The target is the flagellar protein FliT from an unclassified Rheinheimera, possibly just one domain of it.

Target sequence: MLADQQQLQQQICQFEALLAAEQYDEACKACVEIQQHLMLFQRQGNTADVADDIRALKSFFDVKIEELKKKLHQIQITVASLDQFRSNKVSEAYQKNIF

Starting minibinder: GPEDYEELGEEIVEEVEEFIEELTEDEDISEEEFAELVEEAVDEAIEIMAEVLEEIEDPEEREFASIVFLNVKALLIILRIRAIDFNLRRRARR

Predicted structure:
């Protein structure tokens, strides 16, 4: 139980560090390792003993998902701006400026 | 059981990764079209997990499945970010 909690905390810290470093391949692997830890909690057969750990993990992922959505939104804005600049936005702007 | 939800999540991630890989090889689609198709695949995957979650009757099983699916959702969003960034870098080198 204490060793399992320490391992989970280390996995969470590693995952956060990899996301902050934008090392997404390694972050995916770290995320899978956390999921494997969830399966160990389930195999223990008494979720009441690990309820606080499970709740903390759910809260952690809720926060990370929102952070990742914000990052994705910024990238989508960049993609849309780049396509606008490259494609026929000059043609649209030209028509508007004539009228 | 609980291993079923892990297996479903794993299968979903694999299918999305394969789809992204196929799209990355398609040189005829725009950067915006690429991002839209990846978004659609991930949104469909999330919908599947939500439907499965609604069918679970046991509260403890449902709670466990919801956490597994949150983990998968994080993975899918990371995959979207990685795919779009990779595609932007590939096209910048052209």
């Amino acid at each position: 139980m204490l060793a399992d909690q320490q391992q989970l905390q280390q996995q969470i810290c590693q995952f956060e560090a990899l996301l902050a470093a934008e090392q997404y391949d390694e972050a995916c692997k770290a995320c899978v390792e956390i999921q494997q830890h969830l399966m160990l909690f389930q195999r223990q057969g008494n979720t009441a003993d690990v309820a606080d750990d499970i709740r903390a993990l759910k809260s952690f992922f809720d926060v990370k998902i929102e952070e990742l959505k914000k990052k994705l939104h910024q990238i989508q804005i960049t993609v849309a701006s780049l396509d606008q600049f490259r494609s026929n936005k000059v043609s649209e702007a030209y028509q508007k400026n004539i009228f | 059981g609980p291993e079923d939800y892990e297996e479903l999540g794993e299968e979903i991630v694999e299918e999305v990764e394969e789809f992204i890989e196929e799209l990355t090889e398609d040189e005829d689609i725009s950067e915006e079209e690429f991002a839209e198709l990846v978004e659609e695949a991930v949104d469909e995957a999330i919908e599947i997990m939500a439907e499965v979650l609604e069918e679970i009757e046991d509260p403890e099983e449902r709670e466990f499945a919801s956490i597994v699916f949150l983990n998968v959702k994080a993975l899918l969003i990371i995959l979207r970010i990685r795919a779009i960034d990779f595609n932007l870098r590939r096209r910048a080198r052209r």

All structures and effects on binding described here come from computation, and none has been measured in an experiment.

## Position 68: glutamate

Val68, in the binder's third helix, only grazes the target's Gln35 and Leu38. What happens when Val68Glu puts a negative charge there?

The edit is computed to be probably unfavorable, so the starting design remains the baseline. The variant cannot be placed reliably on the target. Neither neighbor offers a positive charge, which may leave the glutamate uncompensated.

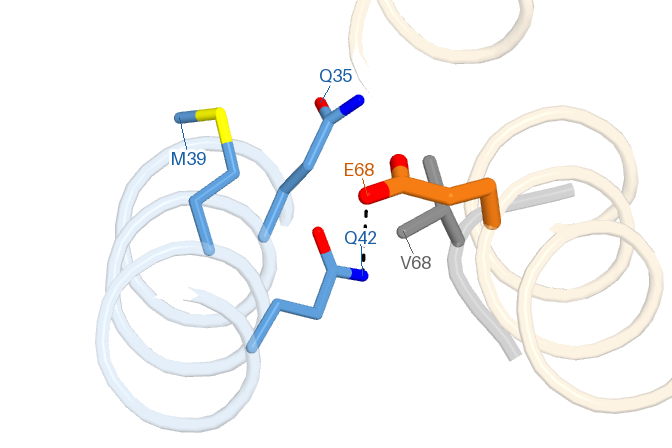
Val68Glu near the target's Gln35, Met39 and Gln42, with the old side chain in gray, the new one in orange and target residues in blue. These views use one predicted model apiece and draw its polar contacts as dashes; the description keeps to bonds found in a majority of the models.

## Position 91: isoleucine

Near the end of the same helix, the binder's Arg91 lies close to another positive residue, the target's Arg86. Does Arg91Ile, which removes that pairing, help?

It is computed to be unfavorable and is dropped. No dependable binding pose emerges. Relieving a like-charge pair would normally seem useful, so the contacts do not explain this result.

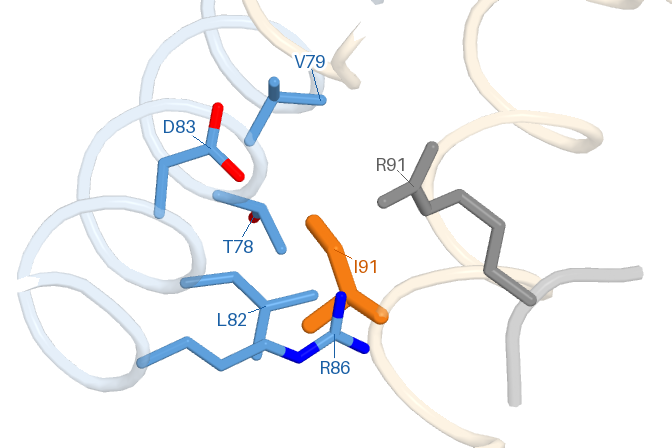
Arg91Ile, laid onto the earlier design's pose, with the target's Val79, Asp83 and Arg86.

## Position 70: arginine

Leu70, also in the binder's third helix, rests against the target's Lys58. How does the longer, charged side chain of Leu70Arg fare?

The change is computed to be unfavorable, and the baseline stands. The variant's position on the target is uncertain. Leucine can lie along the hydrocarbon part of a lysine, whereas arginine may repel its charged tip.

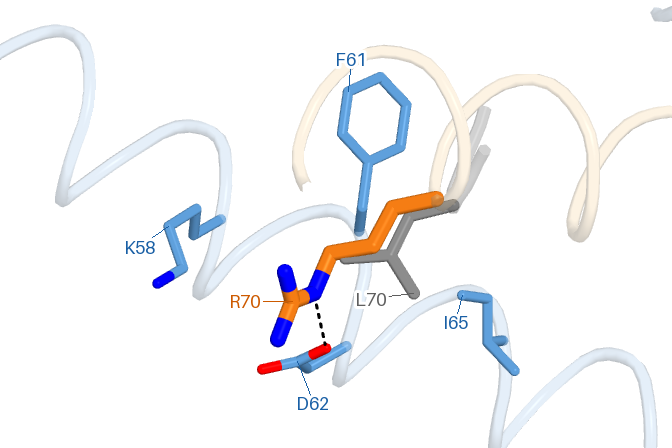
Leu70Arg with the target's Lys58, Phe61, Asp62 and Ile65.

## Position 70: phenylalanine

Leu70Phe keeps the binder hydrophobic where leucine meets the target's Lys58. Does an aromatic ring suit this spot?

This edit too is computed to be unfavorable, so leucine stays. Again there is no trustworthy pose. With both a charged chain and a neutral ring faring worse, leucine's size and shape probably matter as well as its lack of charge.

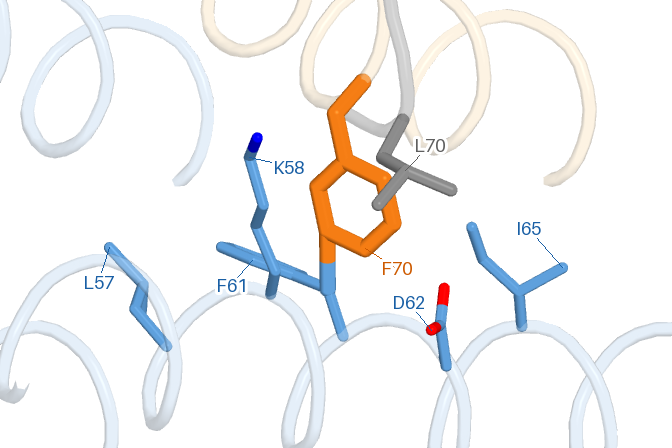
Leu70Phe with the target's Lys58, Phe61 and Ile65.

## Position 67: leucine

One helical turn earlier, the binder's Ile67 sits against the target's Leu38, Ile54 and Lys58. Ile67Leu only moves a branch of the side chain. Does that matter?

It does: the edit is computed to be favorable, and this variant becomes the baseline. Leu67 keeps the old partners and also reaches the target's Leu57, suggesting that branching farther from the backbone fills this hydrophobic patch better. Elsewhere, the binder's Leu79 and Arg82 settle against the target's Cys28 and Asp25, respectively, while binder Glu3 loses its salt bridge to target Arg43.

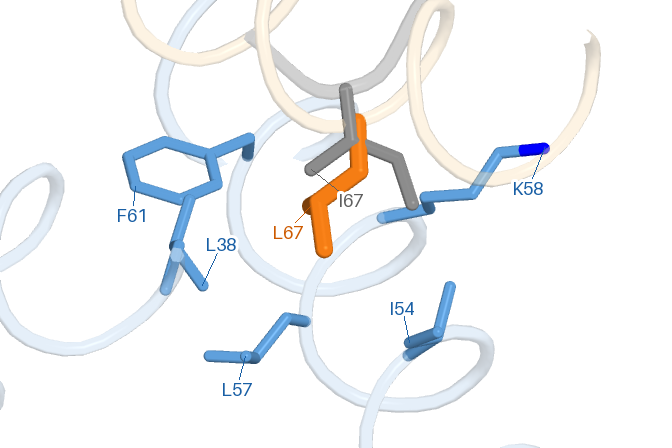
Ile67Leu with the target's Leu38, Ile54, Leu57 and Lys58.

## Position 67: phenylalanine

The binder's Leu67 now contacts the target's Leu38, Ile54, Leu57 and Lys58. What does the extra bulk of Leu67Phe do?

The effect is computed to be strongly unfavorable, and Leu67 is retained. The variant has no reliable placement. A patch that accommodates isoleucine and prefers leucine may lack room for a rigid ring.

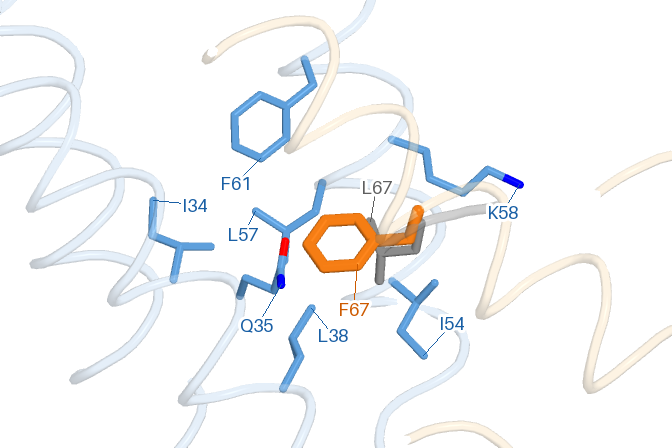
Leu67Phe with the target's Leu38, Ile54, Leu57 and Phe61.

## Position 64: tyrosine

Phe64, in the binder's third helix, lies across the target's Leu38, Met39 and Gln42. Phe64Tyr adds a hydroxyl to its ring. How is that received?

The addition is computed to be unfavorable and is not kept. The prediction leaves the binding pose unresolved. A polar tip may sit poorly against the greasy leucine and methionine.

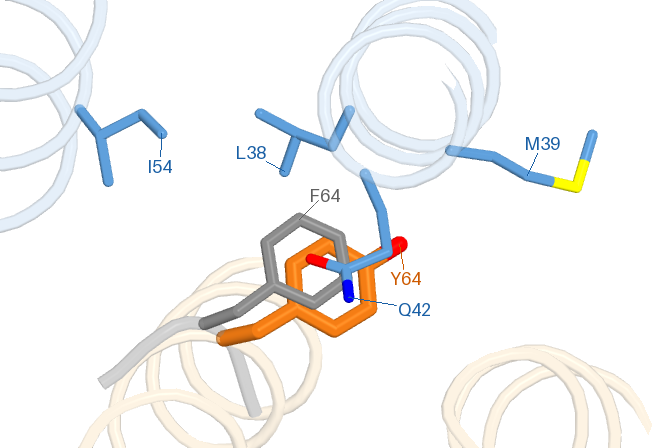
Phe64Tyr with the target's Leu38, Met39 and Gln42.

## Position 79: glutamine

Farther along that helix, the binder's Leu79 touches the target's Cys28. Can the polar side chain of Leu79Gln serve here?

The swap is computed to be unfavorable, leaving the baseline unchanged. Gln79 only skims Cys28, and binder Phe64 loses touch with target Leu38. The binder gains a backbone hydrogen bond from Glu32 to target Asp83 and a contact between Leu75 and target Val32, but these apparently do not compensate. The fairly nonpolar cysteine probably prefers a hydrocarbon neighbor.

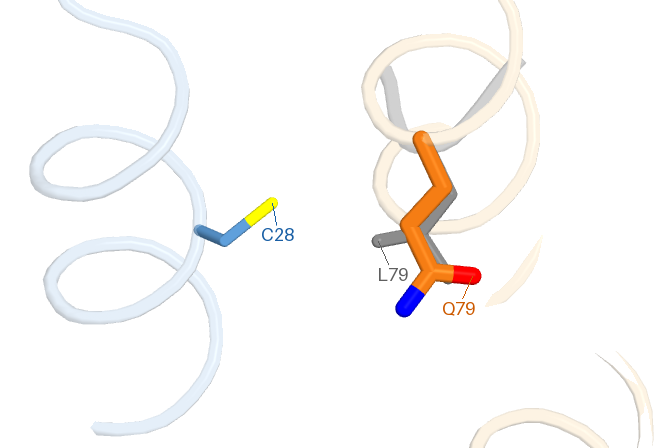
Leu79Gln beside the target's Cys28.

## Position 63: tyrosine

Glu63, in the binder's third helix, lies against the target's Lys58 and forms a salt bridge with it. What comes of trading charge for aromatic surface with Glu63Tyr?

That trade is computed to be highly unfavorable, so Glu63 remains. No convincing pose is found. Tyrosine cannot form the salt bridge, a likely cause, though its bulk could also contribute.

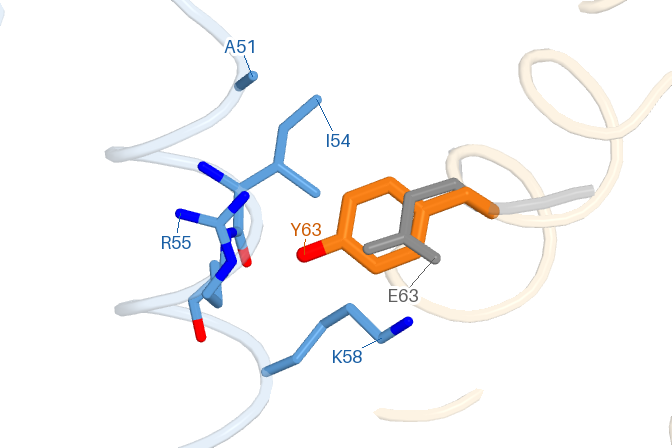
Glu63Tyr, laid onto the earlier design's pose, with the target's Ile54, Arg55 and Lys58.

## Position 32: glutamine

In the binder's second helix, Glu32 sits near the target's Asp83, and both are negative. Glu32Gln keeps the shape but removes the charge. Which way does binding move?

The edit is computed to be favorable and joins Leu67 in the baseline. Gln32 makes only light contact with the target's Val79, Ala80 and Asp83, so the benefit probably comes from relieving repulsion more than from new packing.

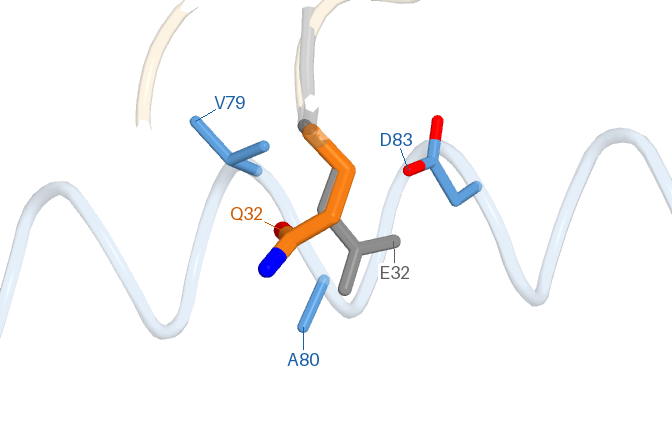
Glu32Gln with the target's Val79, Ala80 and Asp83.

## Position 64: tyrosine with Gln32 present

The binder's Phe64 still covers the target's Leu38, Met39 and Gln42. Does Phe64Tyr behave differently on the updated baseline?

Once more it is computed to be unfavorable and is set aside. This time a pose can be read: Tyr64 keeps Gln42 but loses Leu38 and Met39. That supports the idea that the hydroxyl draws the ring off its hydrophobic partners.

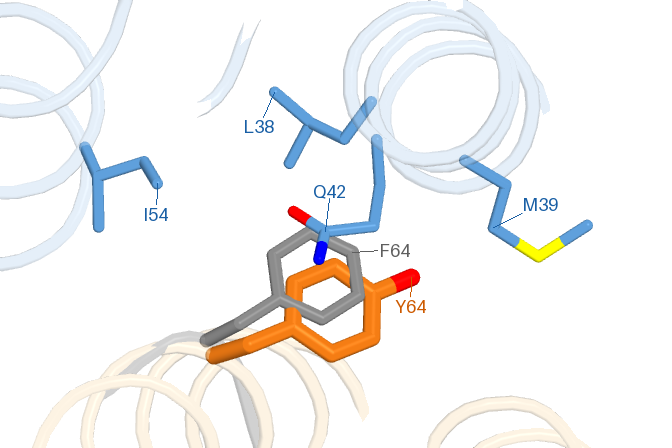
Phe64Tyr on the updated baseline, with the target's Leu38, Met39 and Gln42.

## Position 64: threonine

Phe64Thr replaces the binder's ring with a small polar side chain facing the target's Leu38, Met39 and Gln42. How does this surface respond?

The result is computed to be very unfavorable, and Phe64 stays. The variant cannot be docked with any certainty. Threonine is probably both too short and too polar to cover these residues.

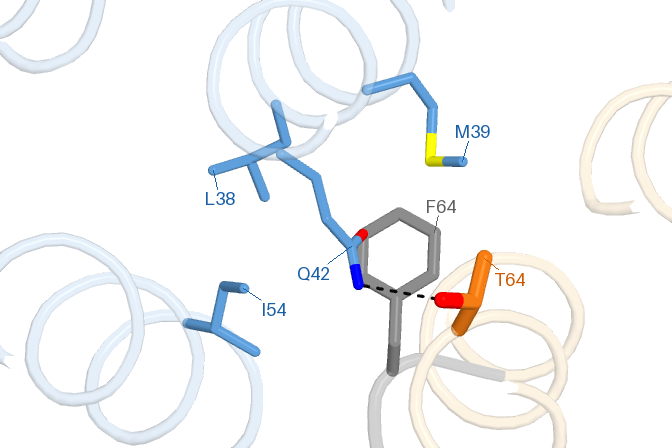
Phe64Thr with the target's Leu38, Met39, Gln42 and Ile54.

## Position 68: threonine

In the current baseline, the binder's Val68 just brushes the target's Gln35. Val68Thr offers a hydroxyl at about the same size. Is that useful next to a glutamine?

The substitution is computed to be unfavorable and is discarded. Thr68 merely grazes the target's Leu38. Binder Gln32 gains a backbone hydrogen bond to target Asp83, while binder Glu63 packs less closely with target Lys58. Like glutamate earlier, threonine seems to add polarity without a partner to repay it.

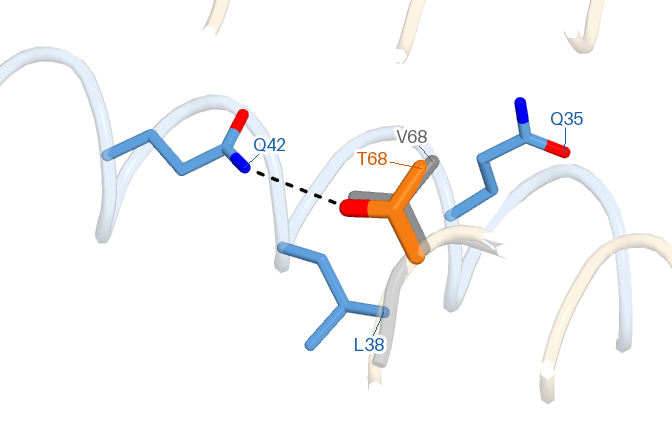
Val68Thr with the target's Gln35, Leu38 and Gln42.

## Position 68: leucine

Val68Leu lengthens the binder side chain that brushes the target's Gln35 and keeps it nonpolar. What difference does one more carbon make?

A large one: the edit is computed to be strongly favorable and enters the baseline. Leu68 nestles against the target's Gln35 and Met39, apparently filling space that valine could not reach. Far from the edit, the binder's loop residue Ser30 and the backbone of its Glu31 and Gln32 gain hydrogen bonds to target Asp83, perhaps because the whole binder seats better.

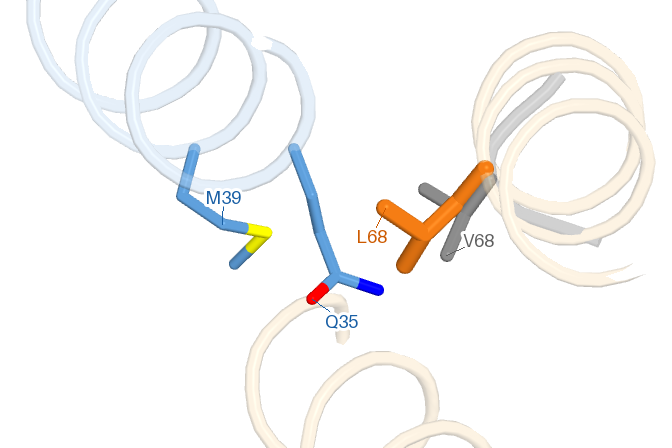
Val68Leu with the target's Gln35 and Met39.

## Position 64: leucine

The binder's Phe64 spans the target's Leu38, Met39 and Gln42. Can Phe64Leu, smaller but still hydrophobic, do the same job?

The edit is computed to be unfavorable, so the baseline keeps its ring. Leu64 touches the target's Phe41 and Gln42 but gives up Leu38 and Met39, and binder Glu63 loses its packing against target Ile54 and Lys58. Taken with tyrosine and threonine, this suggests a need for a side chain both broad and nonpolar.

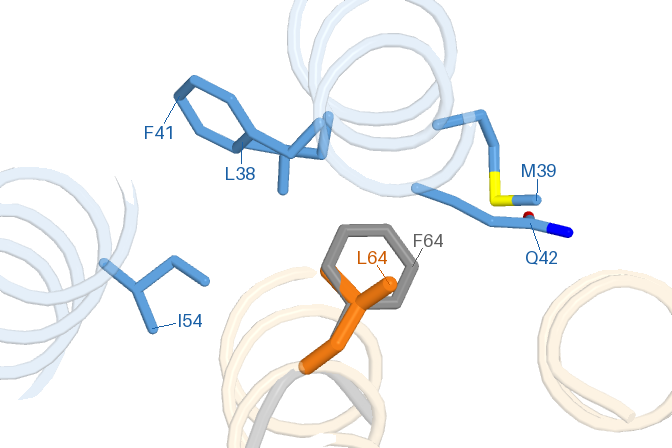
Phe64Leu with the target's Leu38, Met39, Phe41 and Gln42.

## Position 72: alanine

Val72, in the binder's third helix, has only a glancing contact with the target's Gln35. What follows when Val72Ala trims it?

The trim is computed to be strongly unfavorable and is not adopted. Ala72 has no consistent target partner. Binder Glu6 gains contact with target Gln35, but the binder's Ser30 and Glu31 lose their hydrogen bonds to target Asp83, and its Glu63 leaves target Ile54. So slight an original contact hardly explains the loss; valine may instead support the binder's own fold or seating.

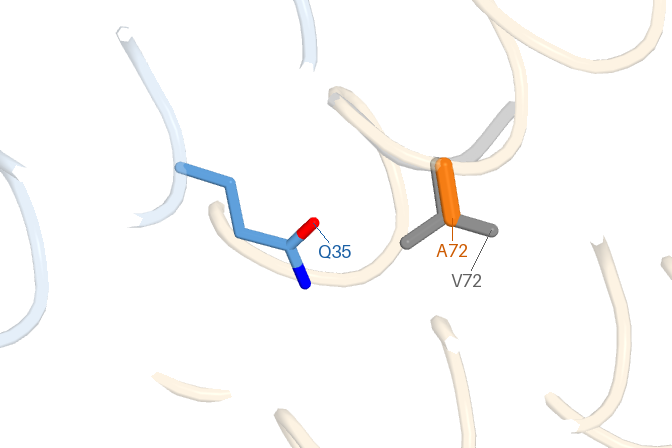
Val72Ala beside the target's Gln35.

## What the predictions favor

The best design carries Glu32Gln/Ile67Leu/Val68Leu and is predicted to bind far better than the start, with a well-defined interface.

Best design: GPEDYEELGEEIVEEVEEFIEELTEDEDISEQEFAELVEEAVDEAIEIMAEVLEEIEDPEEREFASLLFLNVKALLIILRIRAIDFNLRRRARR

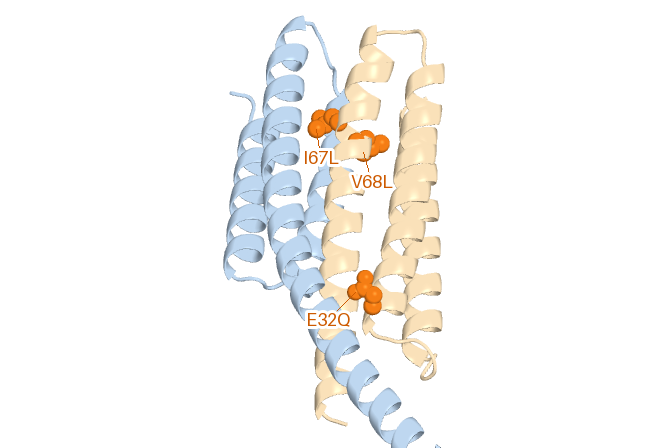
The whole final complex, with the target in pale blue, the binder in pale orange and side chains that differ from the start as orange spheres.

The binder's third helix carries most of the modelled interface. The predictions favor phenylalanine at its position 64 and leucine at 67 and 68, together covering the target's Gln35, Leu38, Met39, Ile54 and Leu57. They also favor keeping binder Leu70 against target Lys58, Leu79 against target Cys28, and Val72 despite its slight contact. The binder's Ala74, Leu75, Ile77, Ile78 and Ile81 extend the hydrophobic face toward the target's Tyr24, Phe61 and Leu72, though no edit tests them.

Among polar positions, the predictions favor a negative binder residue at 63 to pair with target Lys58, and neutral glutamine at 32 beside target Asp83. They argue against polar side chains at binder positions 64, 68 and 79, rings at 63, 67 and 70, positive charge at 70, and smaller residues at 64 and 72. Nor is removing every like-charge pair predicted to help: the binder's Arg91 fares better than isoleucine even beside the target's Arg86.